A minibinder for a Reichenbachiella tetratricopeptide repeat protein

The target was a tetratricopeptide repeat-containing protein from Reichenbachiella.

Target sequence: MNKIKRISAMGLALLLILQTSVFAEIPENKSVEKAKEAVENGSPDDWQLLAKQAKVLLRKKKDLGTAKEWIEKSIAIKRDVSNLELMGDYYVLNNLPKQALDYYSQCSELMRQNDQSADVSYYQNKIWELKY

Starting binder sequence: MRELFARLAELRQRFGAEVERNAASGLKTAQDEADDAELEKLMDTAEAKLRFVDNRGNPTAEDKQLLRMLLDQIQIQLEKQQKKHAQKRQQHQ

Modelled complex:
């Protein structure tokens, strides 16, 4: 009797936790839907908006194909260290370390093109951890 | 790998000389002390990475290039400090 009641209570608690989690937190599809709405309602050449919303998708690990498209469009409008880093992060999430390394290397290169004395140790460490 | 260790030793020697030069100027600031500590940490980290690759054996050209880039970063930061300290001495005349 205690085993049956505890199993039933755990089953109910699990269902309530799932329902409460969906209700209490913004559901993953609503965060993704808000990101898609933000991109649709924004200027098509707003590369910062595209990168910002792609970062939301990467953080949620949702619609990664859409995230990649937005990051690519962002880079095509203005190649920037922030959107190159996001492409590297995309490739880390997809377990493609050679491609990730290429994008983090591009981050270092762009920083040095803008300032020959830039401290690129942040990206050097990211590359190191991908290789070793 | 001997070449990379020799380069790091040279960079440490140049760093020590610059620290002494700045101290002798009388113009050394608390920010300069913090910058010295940070660069010394960067050199210590580079040494640990050199030893890691060296201890593994059979370093590839790619391994050495990554290590070379770390030493390049140290050299860039050292030269930046040297320029900053030299400008300060020139302005203080």
């Amino acid at each position: 009797m205690n085993k049956i009641k505890r199993i039933s209570a755990m089953g109910l608690a699990l269902l309530l936790i799932l329902q409460t989690s969906v209700f209490a937190e913004i559901p993953e599809n609503k965060s993704v839907e808000k990101a898609k709405e933000a991109v649709e309602n924004g200027s098509p050449d707003d590369w910062q908006l595209l990168a910002k919303q792609a970062k939301v998708l990467l953080r949620k690990k949702k619609d990664l194909g859409t995230a990649k498209e937005w990051i690519e469009k962002s880079i095509a409008i203005k190649r920037d260290v922030s959107n190159l880093e996001l492409m590297g992060d995309y490739y880390v999430l997809n377990n493609l370390p050679k491609q990730a390394l290429d994008y983090y290397s591009q981050c270092s290169e762009l920083m040095r093109q803008n300032d020959q004395s830039a401290d690129v140790s942040y990206y050097q460490n990211k590359i190191w951890e991908l290789k070793y | 790998m001997r070449e990379l260790f020799a380069r790091l030793a040279e960079l440490r020697q140049r760093f020590g000389a610059e620290v002494e030069r700045n101290a002798a100027s009388g113009l050394k600031t608390a920010q300069d002390e913090a910058d010295d500590a940070e660069l010394e940490k960067l050199m210590d980290t580079a040494e640990a990475k050199l030893r890691f690759v060296d201890n593994r054996g059979n370093p590839t050209a790619e391994d050495k290039q990554l290590l070379r880039m770390l030493l390049d970063q140290i050299q860039i930061q050292l030269e930046k400090q040297q320029k900053k300290h030299a400008q300060k001495r020139q302005q203080h005349q």

Every structure and outcome here is a computed prediction, and none was checked by experiment.

The first trial made the substitution K49E in the binder's second helix, and it was expected to hurt badly. K49 had rested against the target's W128, and with glutamate the binder could not be placed reliably. Aromatic rings tend to favor positive neighbors, so a shorter, negative side chain was probably a poor partner for the tryptophan. The starting sequence remained the best design so far.

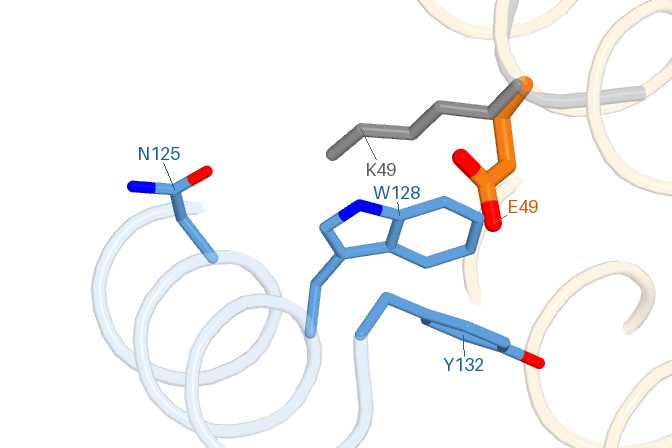
K49E laid onto the earlier pose, with the old side chain gray, the new one orange and target residues N125, W128 and Y132 blue. In every panel, a dashed line is a polar contact in that particular model; a bond that most other predictions lack is treated as absent in the text.

Next came Q73M and Q77V in the third helix, a pair also expected to hurt greatly. Q73 had hydrogen bonded to the target's R112 and D119, and Q77 to the target backbone at S117. Neither hydrophobic replacement could supply the same bonds, which may explain why no dependable complex emerged. Their separate effects were unknown, and both were dropped.

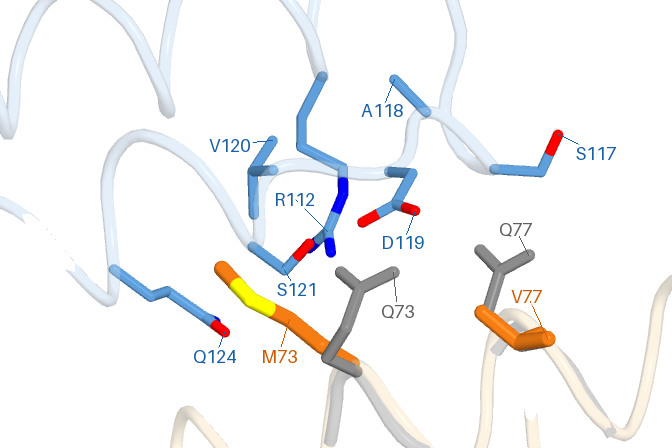
Q73M and Q77V overlaid on the earlier pose, near target residues R112, S117 and D119.

K49R, back in the second helix, was expected to help a great deal. Arginine kept the contact with the target's W128 and added a hydrogen bond to its N125, although binder residue L70 lost touch with the target's Q124. Arginine's flat, positive tip can lie against a ring while donating hydrogen bonds, a likely reason it suited this spot. This became the best design so far.

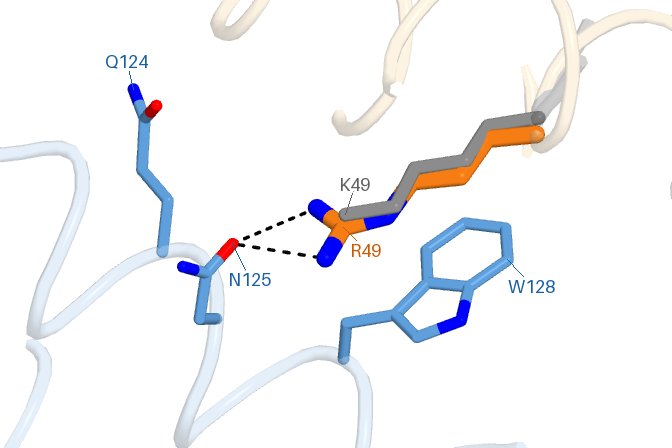
K49R beside target residues Q124, N125 and W128.

With R49 in place, D63Y and K80A in the third helix were together expected to hurt severely. D63 had hydrogen bonded to the target's Y132, while K80 had leaned on its S117. The variant had no clear binding position. A bulky ring at 63 or lost reach at 80 could have been responsible, and neither substitution was kept.

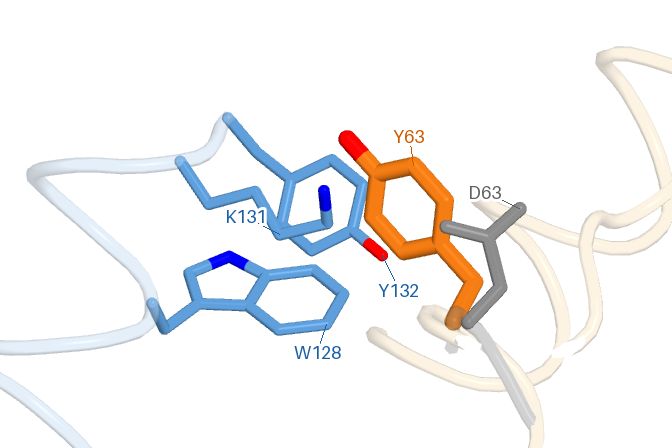
D63Y laid onto the earlier pose, with target residues W128, K131 and Y132.

The next trial, Q73K, was expected to hurt badly too. In the best design so far, glutamine bonded to the target's R112 and D119 and to its loop backbone at A118 and V120. Lysine left the binder's placement uncertain. An amide both donates and accepts hydrogen bonds, whereas lysine only donates, and its charge may have been unwelcome near R112.

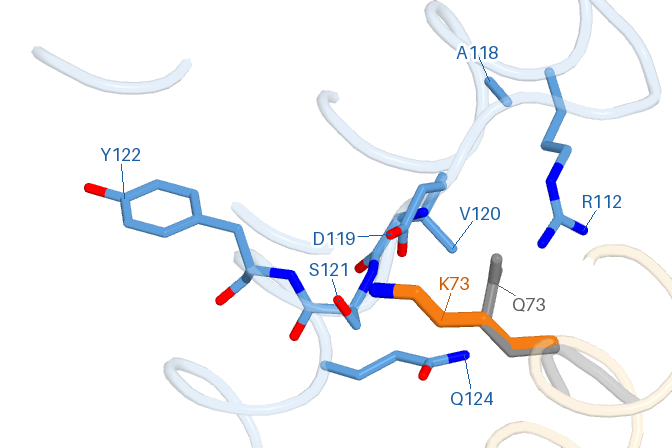
K at position 73 (Q73K) overlaid on the earlier pose, among target residues R112, A118, D119 and V120.

Lengthening an acid by one carbon, D63E was expected to hurt. Glutamate preserved the hydrogen bond to the target's Y132 and even packed against that residue, but binder residue V53 came away from the target's W128. The longer chain may have shifted the neighboring fit, though the contacts gave no firm explanation. Aspartate stayed.

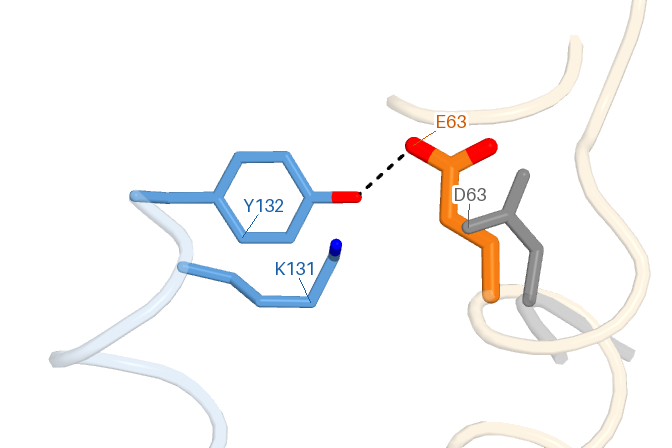
D63E next to target residues K131 and Y132.

F52I, in the second helix, was expected to hurt considerably. Phenylalanine had touched both W128 and Y132 on the target, while isoleucine reached only W128. The binder's E62 and L66 also stopped packing against the target's K131, and its Q77 lost a bond to the target backbone. New contacts from binder residues V53, D63 and L66 apparently did not compensate, suggesting that the broad ring helped seat the whole interface.

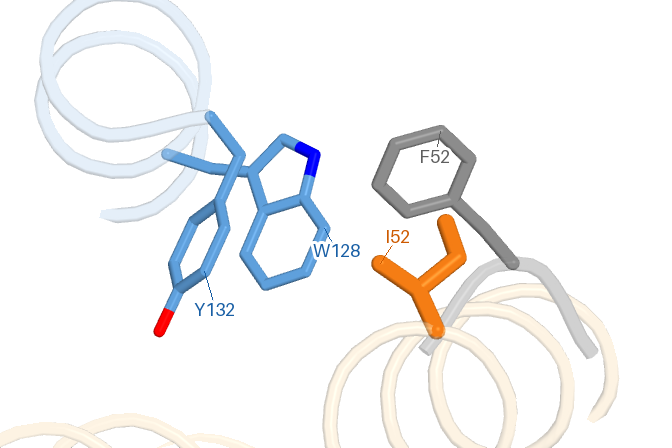
F52I with target residues W128 and Y132.

A trial combining R49Y and D63I was expected to hurt greatly. It replaced the side chains that had hydrogen bonded to the target's N125 and Y132, and no trustworthy arrangement of the two proteins resulted. Tyrosine lacked arginine's charge and isoleucine had no polar group, but the damage could not be assigned to either alone.

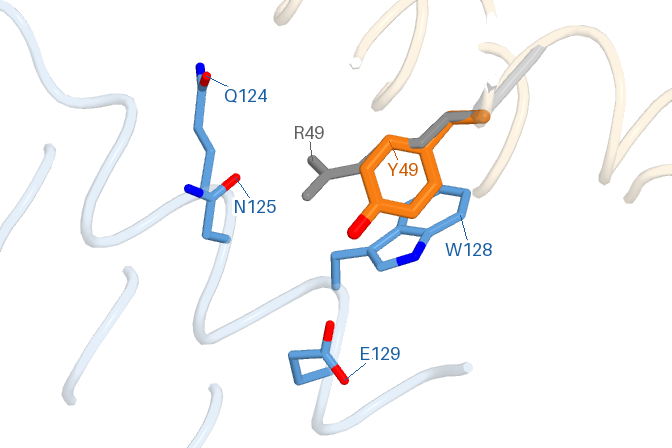
R49Y laid onto the earlier pose, near target residues N125, W128 and E129.

On its own, R49S was also expected to hurt badly. Arginine had spanned the target's N125 and W128, and with serine the binder found no convincing position. Serine can form hydrogen bonds, but it was probably too short to reach N125 or cover the tryptophan ring.

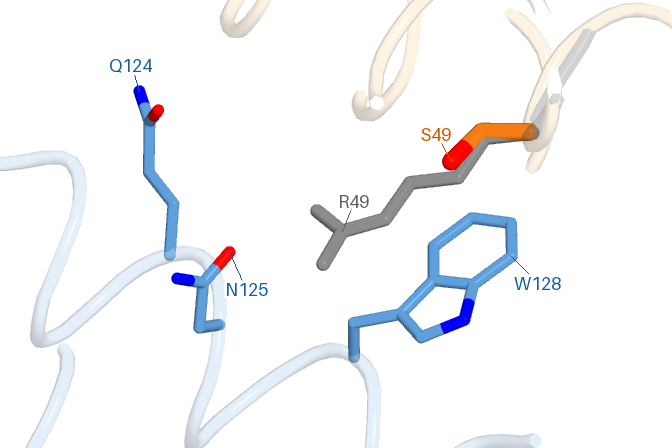
R49S overlaid on the earlier pose, with target residues Q124, N125 and W128.

Two methionines, R49M and Q73M, were expected to hurt severely. They offered length without the polar tips that had bonded to the target at N125 and around R112 and D119. Losing those bonds was a plausible cause, although the modelled complex was too uncertain to inspect and the two effects were not separated. The K49R variant remained the best design so far.

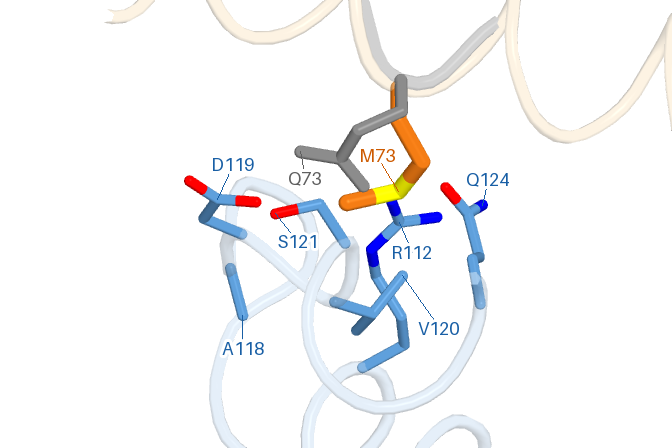
Q73M laid onto the earlier pose, beside target residues R112, D119 and V120.

R2A in the first helix and L66F in the third were together expected to help. Position 2 had no consistent contact with the target before or after. L66 had lain against the target's K131, whereas F66 met its Q124, I127 and W128. Binder residues V53 and L70 gained contacts with the target's Y132 and Q124, respectively, while binder residue E62 stopped packing against K131. The larger ring plausibly covered the target helix better, but it was not tested alone. Both substitutions were carried forward.

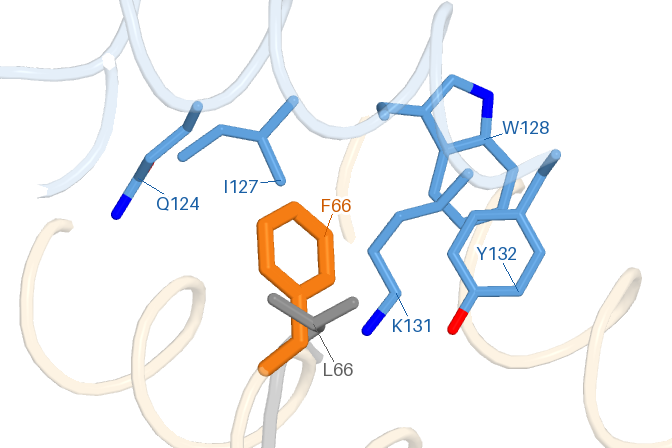
L66F among target residues Q124, I127, W128 and K131.

Against this new best design so far, R49Q was expected to hurt. Glutamine still lay against the target's W128, but it lost both the hydrogen bond and the packing that arginine had made with the target's N125. Touching the tryptophan seemed to be only part of the job, with arginine's reach and charge probably supplying the rest.

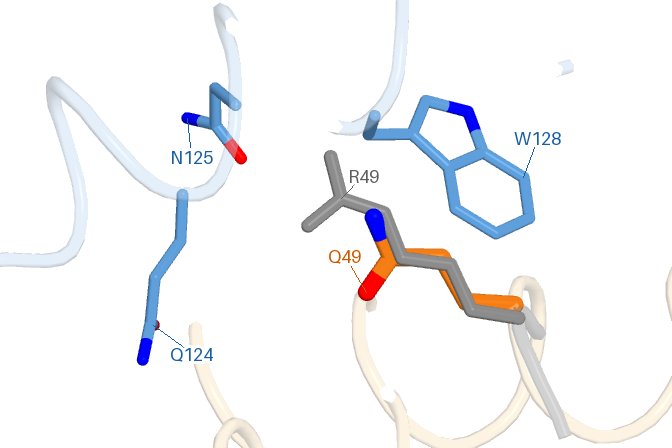
R49Q near target residues Q124, N125 and W128.

The following trial made Q73R, which was expected to hurt a great deal. Glutamine had bonded to both the positive R112 and the negative D119 of the target, and the arginine variant could not be positioned with confidence. Although D119 might attract it, so long a side chain may have crowded the site or repelled R112.

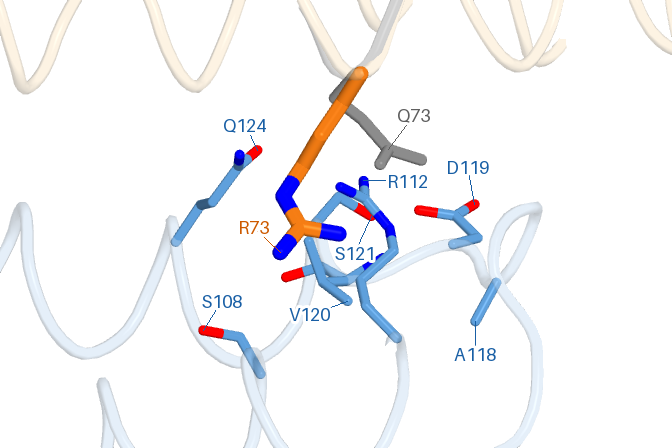
Q73R overlaid on the earlier pose, with target residues R112, D119 and Q124.

Pairing D63Y with Q73L was likewise expected to hurt badly. The original residues had held separate parts of the target, D63 at Y132 and Q73 at R112 and D119. No reliable complex was predicted without them. Leucine's side chain could not hydrogen bond and tyrosine may have been too large, so either could have contributed.

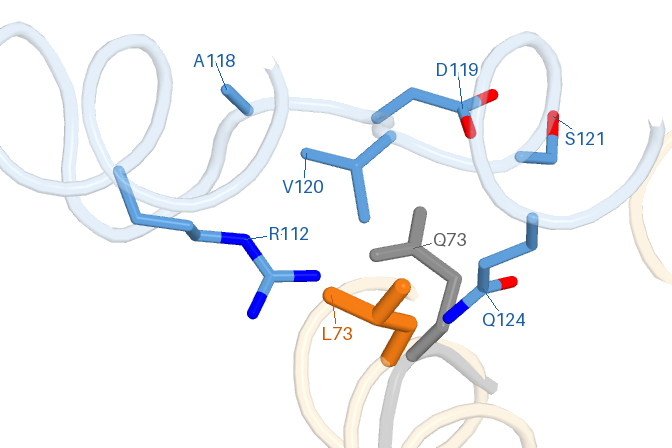
Q73L laid onto the earlier pose, near target residues R112, D119 and V120.

With Q73H, the change was again expected to hurt greatly. Histidine stayed against the target's D119 but made neither of glutamine's hydrogen bonds to R112 and D119. The binder's Q77 also lost its contact with D119, while its F66 picked up the target's Y132. The rigid ring presumably could not point its polar atoms where the amide had.

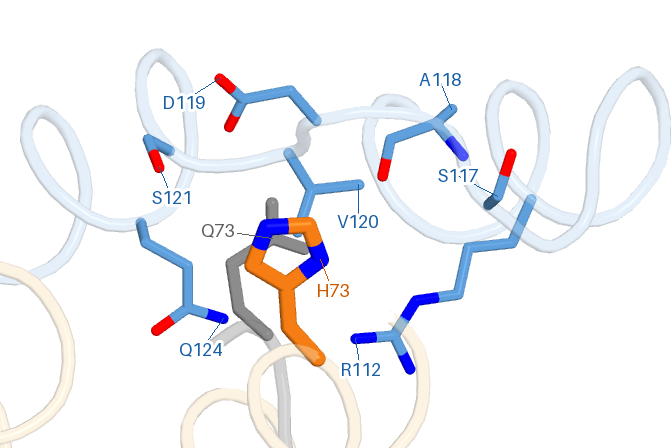
Q73H among target residues R112, S117, D119 and Q124.

E62G, in the third helix, was expected to hurt severely. Glutamate had formed a salt bridge with the target's K131, and the glycine variant had no well-defined placement. Glycine removed that charge pairing and also tends to loosen helices, so both effects may have mattered. E62 was retained.

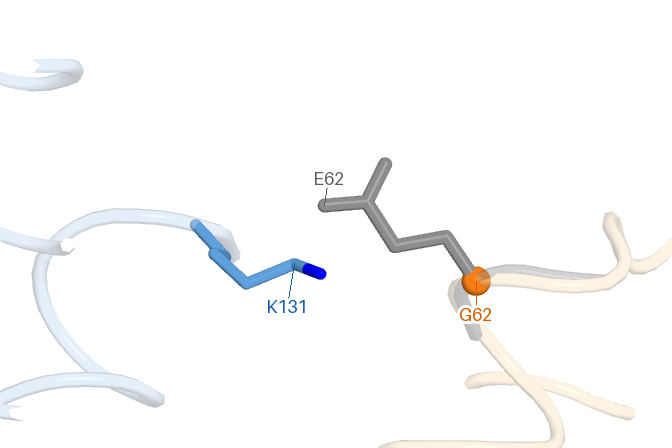
E62G overlaid on the earlier pose, beside target residue K131.

The substitution Q73N was expected to help. Asparagine kept the hydrogen bonds to the target's R112 and D119, added one to its backbone at V120, and nestled against V120 and Q124 in place of D119. The binder's Q77 gained a bond to the target backbone at A118. The same amide on a shorter stem seemed to fit the loop more snugly, even though binder residue E38 now sat near the similarly charged D119. This became the best design so far.

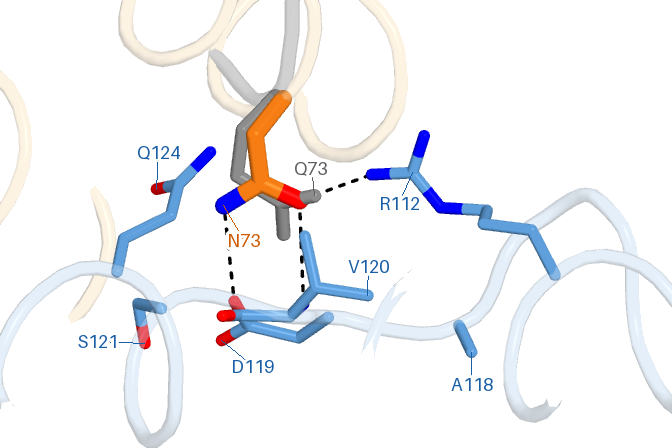
Q73N with target residues R112, D119, V120 and Q124.

Farther along the third helix, K80S was expected to make little difference. Lysine had rested on the target's S117 and bonded to its backbone, while serine only grazed it. Those contacts apparently added little, perhaps because a flexible lysine at the edge of an interface is about as comfortable in water. The substitution was not adopted.

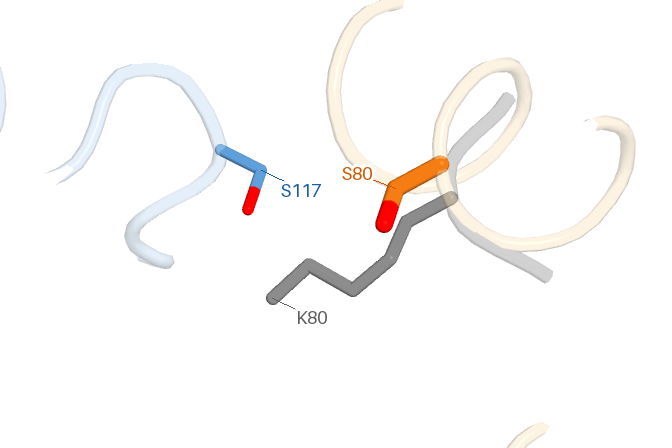
K80S beside target residue S117.

L42H, in the second helix, was expected neither to help nor to hurt appreciably. Leucine had only brushed the target's D119 and S121, whereas histidine hydrogen bonded to the first and packed against the second. The new bond may merely have repaid the cost of displacing water from these polar groups. Leucine stayed.

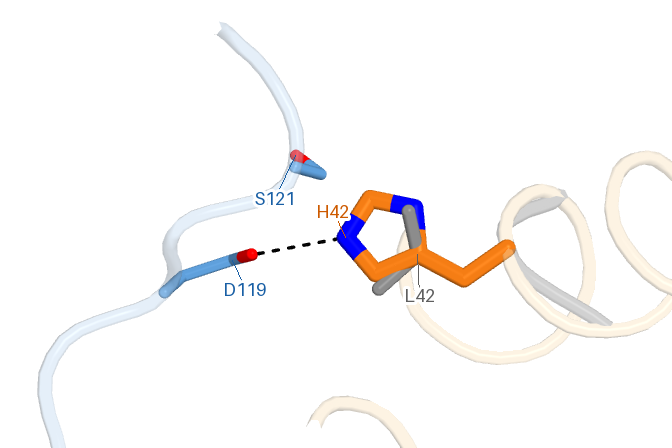
L42H next to target residues D119 and S121.

The best design overall carried R2A, K49R, L66F and Q73N. Its interface was modelled with confidence, and it was predicted to be far better than the starting design.

Final binder sequence: MAELFARLAELRQRFGAEVERNAASGLKTAQDEADDAELEKLMDTAEARLRFVDNRGNPTAEDKQFLRMLLDNIQIQLEKQQKKHAQKRQQHQ

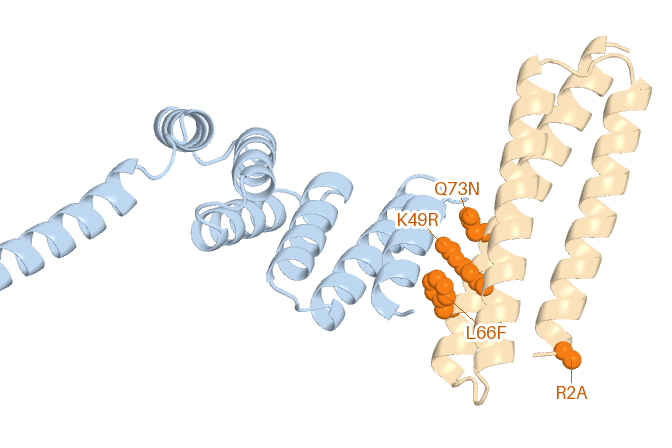
The whole final complex, with the target pale blue, the binder pale orange and side chains that differ from the start shown as orange spheres.

The predictions favored a binder that engaged two neighboring patches of the target. Around the target's W128 and Y132, they preferred broad side chains on the binder: arginine at 49 to cover W128 and bond to N125, and phenylalanine at 52 to span both rings. Phenylalanine at 66 also appeared suitable, though it was only tested alongside R2A. Two binder acids completed this patch, with E62 pairing with the target's K131 and the short D63 bonding to its Y132.

At the target's R112 and its loop from S117 to V120, the predictions favored a neutral amide at binder position 73, with asparagine ahead of glutamine and the binder's Q77 bonding to the loop backbone nearby. They argued against positive, hydrophobic or ring-shaped side chains at 73, although the hydrophobic ones were only tried in paired substitutions. They also disfavored acidic or shorter residues at 49, isoleucine at 52 and glycine at 62. Binder positions 42 and 80 each tolerated the one substitution tried there alone, so gaining or losing a hydrogen bond did not by itself decide the predicted outcome.